The starting design was a nanobody directed at TsaE, a tRNA threonylcarbamoyladenosine biosynthesis protein from an Actinomycetes bacterium. It lay with its second and third binding loops, CDR2 and CDR3, across the target's strands and a neighbouring loop. Nothing was measured in a laboratory: every structure and every effect described here came from computation.

Target sequence: MNTTMSFRTTSLGETHAFGEAVSELMNPGMTIVLVGGLGAGKTAFTQGVAKGLGIESRVTSPTFTMVATYDVDGRRGIRTLLHADLYRVGSGIEADDLAIGELVEEGAVAMVEWGDVAPDVLGGDQVFVHIETGSEDDERIFHFVDTDDIFNGGLISAAFERWGQS

Starting nanobody: QVQLVESGGGLVQVGGSLRLSCVVSGSIFSNSEVGWYRQAPGKRREMVADILPNGITIYAGSVKGRFTISRDNAKKTSYLQMNNVKPEDTGVYYCRLIYKRQYWGQGTQVTVSS

Computed backbone of the complex, before any changes:
Amino acid sequence: MNTTMSFRTTSLGETHAFGEAVSELMNPGMTIVLVGGLGAGKTAFTQGVAKGLGIESRVTSPTFTMVATYDVDGRRGIRTLLHADLYRVGSGIEADDLAIGELVEEGAVAMVEWGDVAPDVLGGDQVFVHIETGSEDDERIFHFVDTDDIFNGGLISAAFERWGQS
Amino acid sequence: QVQLVESGGGLVQVGGSLRLSCVVSGSIFSNSEVGWYRQAPGKRREMVADILPNGITIYAGSVKGRFTISRDNAKKTSYLQMNNVKPEDTGVYYCRLIYKRQYWGQGTQVTVSS
């Protein structure tokens, strides 16, 4: 019923902690499409998710390489975190060449920056996350649009009340 | 089968106003996210405004205060009210709908002239 849920963070560290909490709800085959302007916090949120998946490597936006993959130690069946940045992709044909959907279908989870301006070539169970800056410098507002309830109600659990925005 | 049809584009003078419409066929409109994107020649497509299923609106900084997105669920229609238009608002405007996947319209041209 409630397909849109909103959360607020007030610092970089809190954004990382929020991403880490969200990682606990993720399963293989999920695609998180990150929507927001330059500097909105897409990469910071992804760093939190990566930390929650046990990734110790430096996670940076793959703006030039377009796709980066990170091995995951099989948490909840997840083998790979795929981090994509589609900012430089000119058309959906180019995005399709990255084979993001194929990797997600093979057991990856994907965090896709700028996927909202790419053609309809992303695979998996998709959730769109809109990130706005707030009135304060480090304030971020996250709107999760989860039409298929891919998180199975996890975002409304008590674990997430600390960031909730009603 | 979902189809999105934009209308209302055309020529508008700097400082003027224009209202774009996006009519959506099918039953999914009320539970969907609807957005407006634009593309100027030689530039990438960029977000202009989104309206989420619960009514939250999100605007690009370049249009905040000048453009208003709205929806009418009975008519399965989203509107983009463009006020105080500027030359940089020229481009093809696309309606995008999200319901489990993305759907795009064919676009409507907006040209701002002096």

Residues are numbered sequentially along each chain, not by an antibody scheme. In CDR2, Leu52 rested against the target's His130, His143 and Val145, flanked by Pro53, Asn54, Ile56 and Ile58. Glu33 of CDR1 hydrogen-bonded to target His130. In CDR3, Ile98 covered target Phe128, Tyr99 met target Thr147, and Lys100 formed a salt bridge with target Asp148. From the framework, Tyr37 and Arg44 reached the target's Asp116 and Tyr87, respectively. Each step altered the best design so far, called the parent, and was compared with it.

The first step put asparagine in place of Pro53, valine in place of Ile58 and leucine in place of Ile98. Predicted affinity decreased sharply, and the variant had no reliable placement on the target. The original residues had supplied nonpolar contact with target Val145, His130 and Phe128. Making one polar, shortening another and reshaping the third may have loosened the fit, though their shares could not be separated.

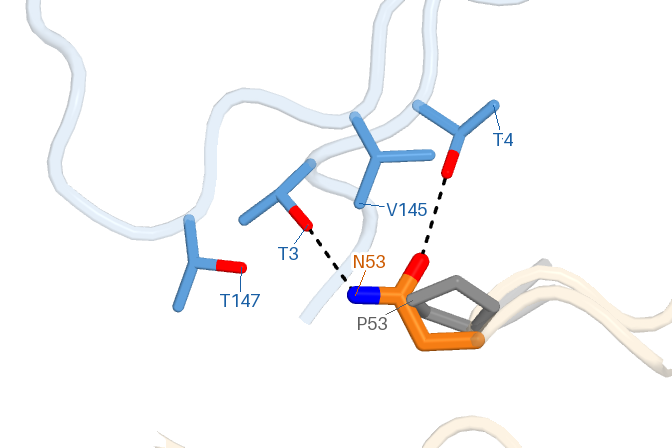
Asparagine in place of Pro53 near target Thr4, Val145 and Thr147, with the old side chain gray, the new one orange and target residues blue. Here and below, any dashes link polar atoms that lie close in one sampled model; the text follows the consensus of the predictions, so the two can differ.

Leucine in place of Ile98 was next paired with arginine in place of Lys100. The modelled interaction got weaker, and its geometry was uncertain. Arginine kept the charge that had paired with target Asp148, and leucine kept the bulk that had covered target Phe128, so shape may have mattered at one or both sites.

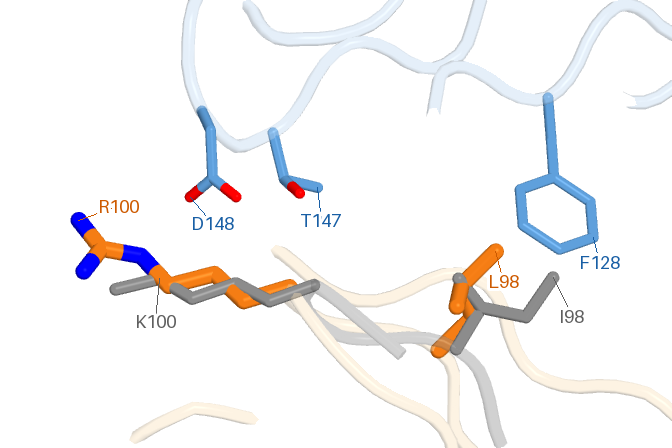
Arginine in place of Lys100 and leucine in place of Ile98, with target Phe128, Thr147 and Asp148.

Glutamine in place of Asn31, together with glycine in place of Asn54, gave a predicted gain and made a new parent. Asn31 had lacked a steady partner, whereas the longer glutamine just reached target Thr147. Glycine gave up the contact with target Thr4. The nanobody shifted: the backbone of Pro53 now hydrogen-bonded to Thr4, Glu33 met target Val145 and Ile58 met target His143, while Tyr37 and Arg44 left target Asp116 and Tyr87. The benefit may have come from this reseating as a whole.

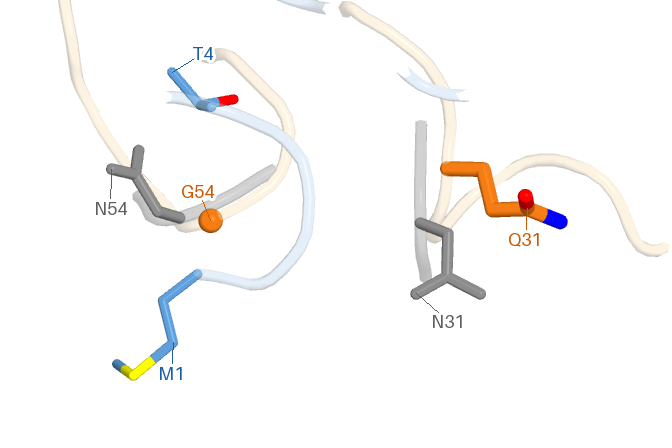
Glycine in place of Asn54 and glutamine in place of Asn31, with target Met1 and Thr4.

Phenylalanine in place of Leu52 and aspartate in place of Gly54 were predicted to diminish binding greatly. No dependable arrangement emerged. Leu52 had nestled among target Thr4, His130, His143 and Val145, where a rigid ring might not fit. Gly54 had no steady contact, but a side chain there could have restricted the loop.

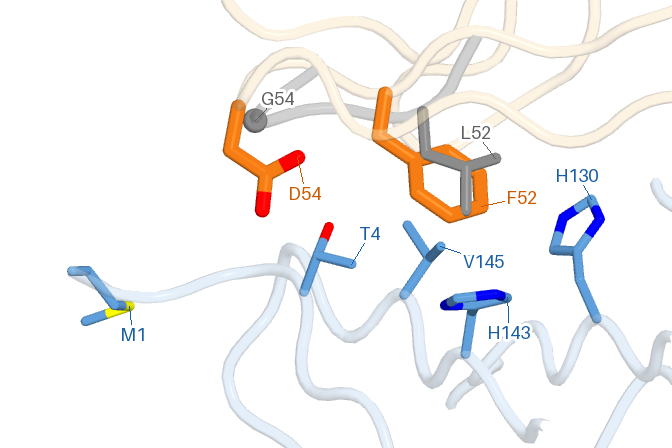
Phenylalanine in place of Leu52 and aspartate in place of Gly54, with target Thr4, His130, His143 and Val145.

With histidine in place of Asp50 and proline in place of Ile98, the nanobody was expected to be a much weaker binder. Its position on the target was unresolved. Asp50 in CDR2 had only grazed target His130, while Ile98 had lain against target Phe128. Proline constrains the backbone and removes its amide hydrogen, so it may have distorted CDR3, although the histidine could also have contributed.

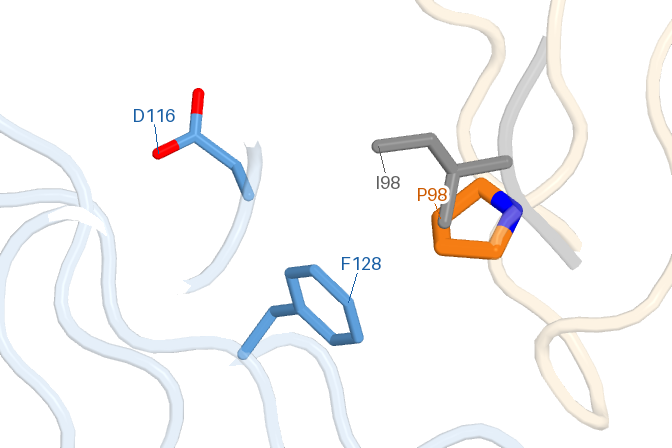
Proline in place of Ile98, with target Asp116 and Phe128.

The next step placed lysine alone in place of Tyr99. Predicted affinity increased, and the lysine was carried forward. The tyrosine had by then only brushed target Thr147 and Asp148, whereas lysine hydrogen-bonded to the first and formed a salt bridge with the second. A flexible, positive side chain appeared to suit this polar, acidic loop. Elsewhere, Arg44 gained a hydrogen bond to target Tyr87, Pro53 met target Thr147, and Ile56 met target Thr4.

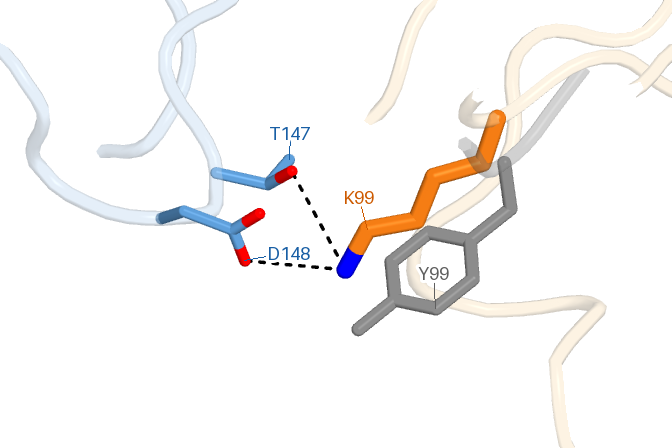
Lysine in place of Tyr99, with target Thr147 and Asp148.

Asparagine in place of Gln31, a return to the starting residue, brought a large predicted loss. The shorter amide traded a light touch on target Thr147 for a hydrogen bond to target Thr3. Tyr37 regained its bond to target Asp116, but Glu33, Arg44 and Pro53 lost the target's Phe128, Tyr87 and Thr147, respectively. Glutamine's own contact seemed too faint to explain the effect, so it may have helped maintain the overall seating. New hydrogen bonds did not guarantee a better design.

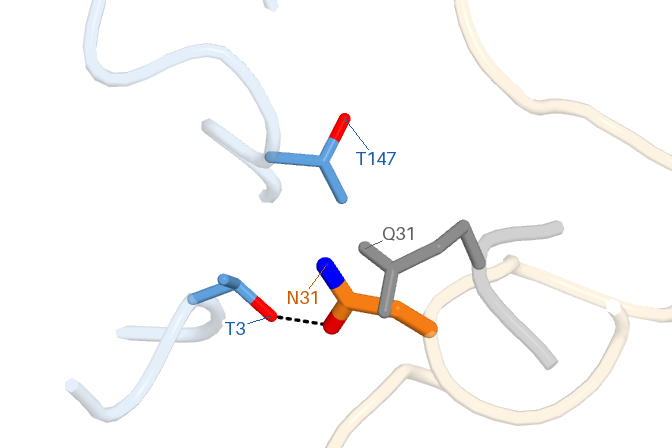
Asparagine in place of Gln31, with target Thr3 and Thr147.

With asparagine in place of Lys99, the modelled interaction got weaker. The bonds to target Thr147 and Asp148 disappeared, and asparagine found no lasting partner. Arg44 and Pro53 also lost contacts that had arrived with the lysine. Since neither tyrosine nor asparagine matched lysine here, its combination of reach and positive charge probably mattered.

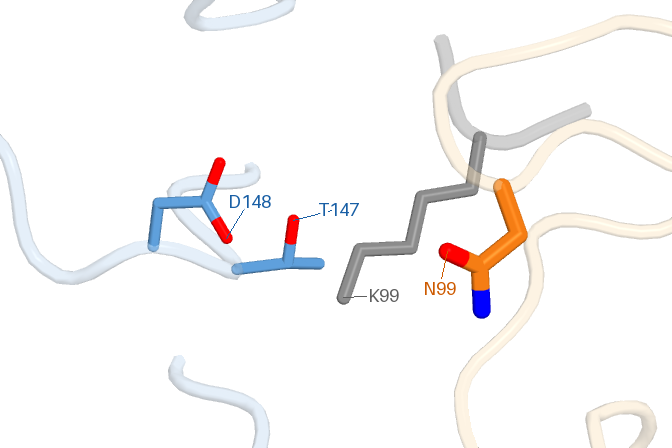
Asparagine in place of Lys99, with target Thr147 and Asp148.

Another step combined arginine in place of Leu52, glutamine in place of Arg101 and leucine in place of Gln102. Predicted affinity fell steeply, leaving no trustworthy model of the complex. Arginine brought a long, charged group to leucine's snug site beside target Val145. In CDR3, Arg101 had leaned on target Asp120, and Gln102 had hydrogen-bonded to the backbone of target Val117, which a leucine side chain cannot do. Either region could have suffered.

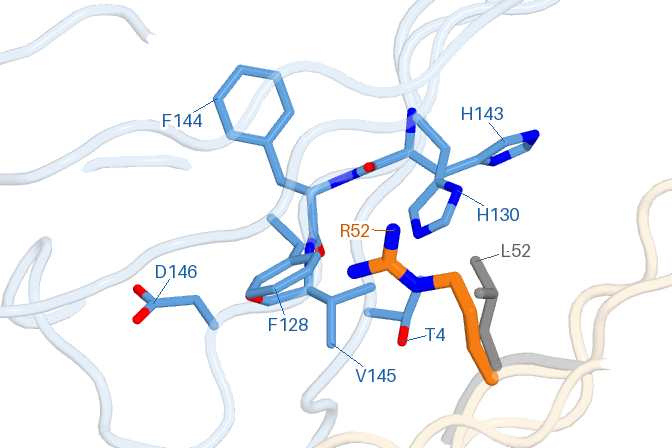
Arginine in place of Leu52, overlaid on the parent's pose, with target residues including His130, His143 and Val145.

Leucine in place of Pro53, arginine in place of Ile98 and isoleucine in place of Lys100 produced a large predicted loss, with no convincing placement. Pro53 had fitted against target Val145 and Thr147, Ile98 against target Asp116, Pro119 and Phe128, and Lys100 had paired with target Asp148. The changes removed a rigid ring, put charge on a largely nonpolar patch and took charge from a salt bridge, all plausible costs.

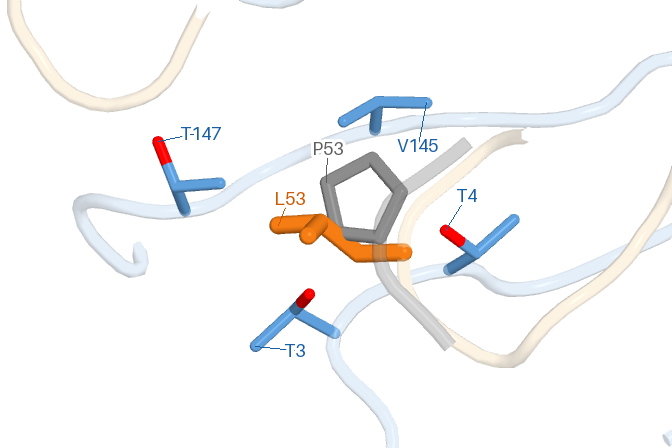
Leucine in place of Pro53, with target Thr3, Thr4, Val145 and Thr147.

A variant with asparagine in place of Ile56, histidine in place of Arg96 and phenylalanine in place of Arg101 was expected to be a far weaker binder. Its contacts could not be assigned reliably. Ile56 had offered a nonpolar surface to target Thr4 and His143, and Arg101 had touched target Asp120. Arg96, in CDR3, had held target Asp116 through a salt bridge and a hydrogen bond to its backbone. Histidine, shorter and mostly neutral, was unlikely to reproduce that grip.

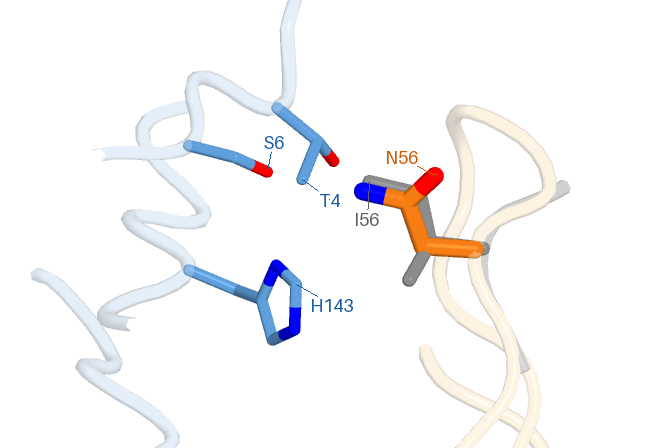
Asparagine in place of Ile56, overlaid on the parent's pose, with target Thr4, Ser6 and His143.

Tyrosine in place of Leu52, leucine in place of Ile56 and alanine in place of Arg96 made the modelled interaction much weaker. The binding geometry again stayed unsettled. Alanine could not pair with target Asp116, while the other changes altered the CDR2 surface facing target His143. Lost charge, crowding or both may have been responsible.

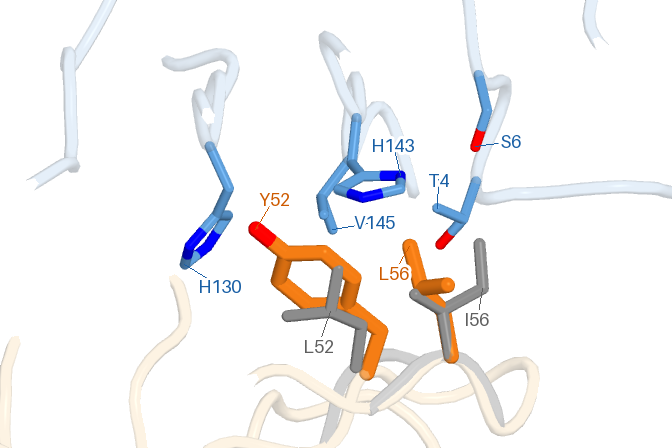
Tyrosine in place of Leu52 and leucine in place of Ile56, overlaid on the parent's pose, with target Thr4, His130, His143 and Val145.

Serine in place of Glu33, valine in place of Ile56 and tyrosine in place of Arg101 were predicted to boost binding, and all were kept. Glutamate had touched target Phe128, His130 and Val145 and hydrogen-bonded to the histidine, whereas serine merely skimmed the latter two. Valine preserved the contacts with target Thr4 and His143, and tyrosine preserved the one with target Asp120. Arg96 lost its bond to the backbone of target Asp116 but retained the salt bridge. These contacts did not explain the gain. Removing a partly buried charge at position 33 might have helped, but no variant isolated that change.

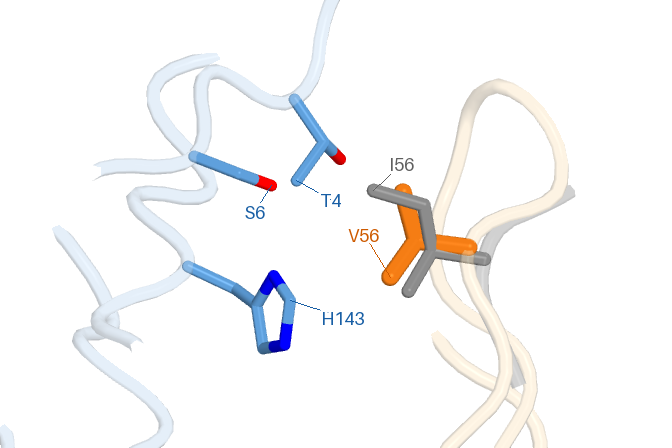
Valine in place of Ile56, with target Thr4, Ser6 and His143.

On this parent, isoleucine in place of Leu52, serine in place of Gly54 and threonine in place of Ile98 sharply decreased predicted affinity. No clear binding mode remained. Isoleucine branches closer to the backbone than leucine and may have fitted poorly against target His130, His143 and Val145. Threonine offered less nonpolar surface to target Pro119 and Phe128, and serine added a side chain where glycine had just grazed target Asn2.

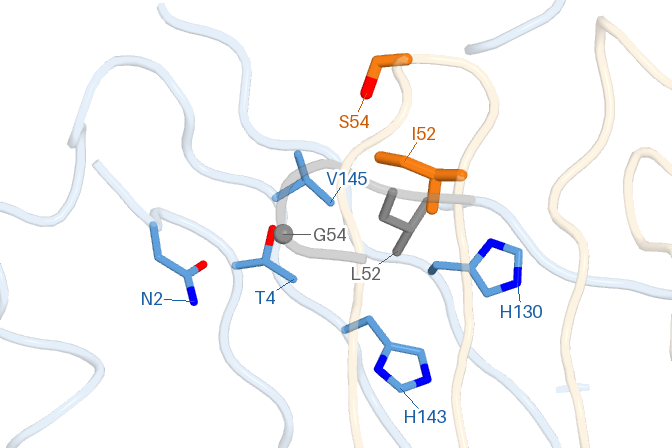
Isoleucine in place of Leu52 and serine in place of Gly54, with target Asn2, Thr4, His130, His143 and Val145.

Valine in place of Leu52 with aspartate in place of Gly54 also gave a large predicted loss and an uncertain placement. Valine may have been too short to span target His130, His143 and Val145. Aspartate near target Asn2 remained an equally possible cause, since it had also accompanied the earlier phenylalanine.

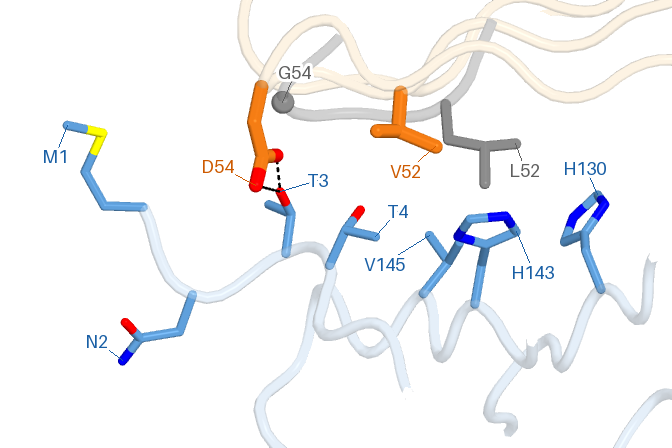
Valine in place of Leu52 and aspartate in place of Gly54, with target residues including Asn2, His130, His143 and Val145.

Glutamine in place of Ser30 and lysine in place of Arg96 were predicted to diminish binding severely, and no reliable complex resulted. Ser30 in CDR1 had only brushed target Asn2, whereas Arg96 had formed the salt bridge to target Asp116. Lysine kept the charge but lacked arginine's broad, flat bonding group. That difference may have mattered, as may the added bulk at position 30.

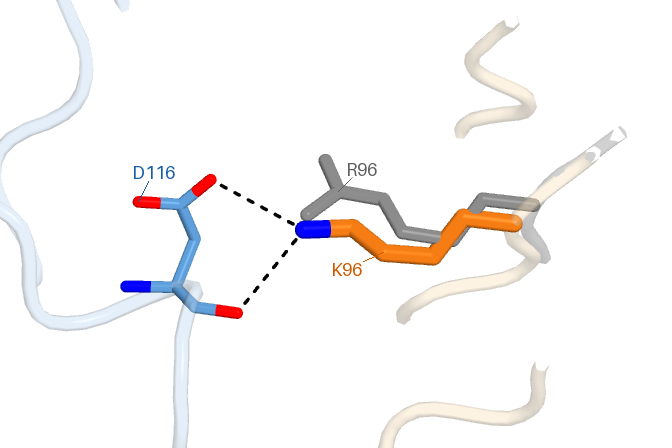
Lysine in place of Arg96, with target Asp116.

With phenylalanine in place of Leu52 and tyrosine in place of Arg96, the modelled interaction got far weaker, and the nanobody had no well-defined position. The changes put a ring into leucine's site beside target His130, His143 and Val145 and removed the positive partner of target Asp116. Both positions had figured in earlier losses, but neither was ever changed alone.

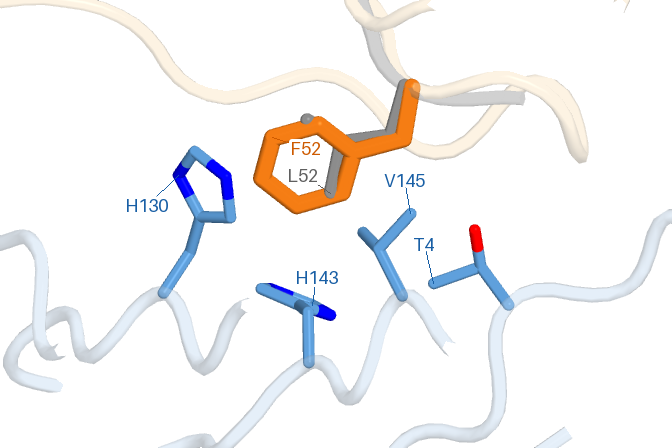
Phenylalanine in place of Leu52, overlaid on the parent's pose, with target Thr4, His130, His143 and Val145.

The best design overall carried Gln31, Ser33, Gly54, Val56, Lys99 and Tyr101. It was expected to be a much stronger binder than the starting nanobody, and its interface was modelled with confidence.

Final nanobody: QVQLVESGGGLVQVGGSLRLSCVVSGSIFSQSSVGWYRQAPGKRREMVADILPGGVTIYAGSVKGRFTISRDNAKKTSYLQMNNVKPEDTGVYYCRLIKKYQYWGQGTQVTVSS

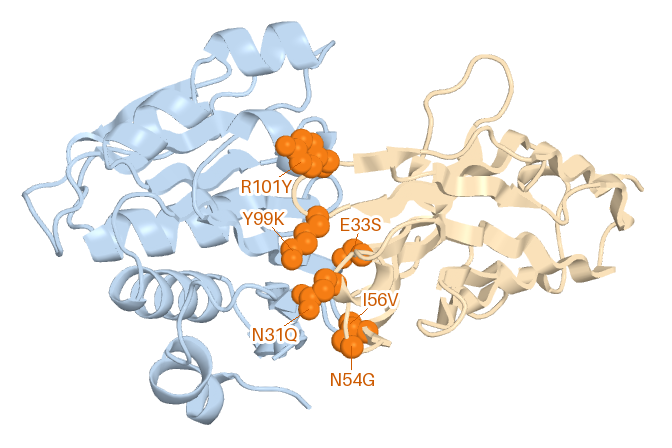
The whole final complex, with the target pale blue, the nanobody pale orange and the side chains that differ from the start as orange spheres.

For this target, the predictions favored compact nonpolar side chains over the strands. The binder's Leu52, Pro53, Val56 and Ile58 covered the patch formed by target Thr4, His130, His143 and Val145, while Ile98 lay against target Pro119 and Phe128. Around that core, they favored positive partners for the target's acids: Arg96 for Asp116, and Lys99 for Asp148 and its neighbour Thr147. The binder's Gln31 also met Thr147, and its Lys100, Tyr101 and Gln102 held the target's helical stretch from Val117 to Asp120, partly through backbone hydrogen bonds.

The clearest evidence came from single changes, which favored lysine at binder position 99 and glutamine over asparagine at 31. Small residues at 33 and 54 belonged to favored combinations, without individual proof. The predictions argued against replacing Leu52, Pro53, Arg96 or Ile98, even with close relatives where those were tried, and against adding a side chain at Gly54. Every such variant was predicted to bind more weakly, although each carried other changes that may have shared the blame.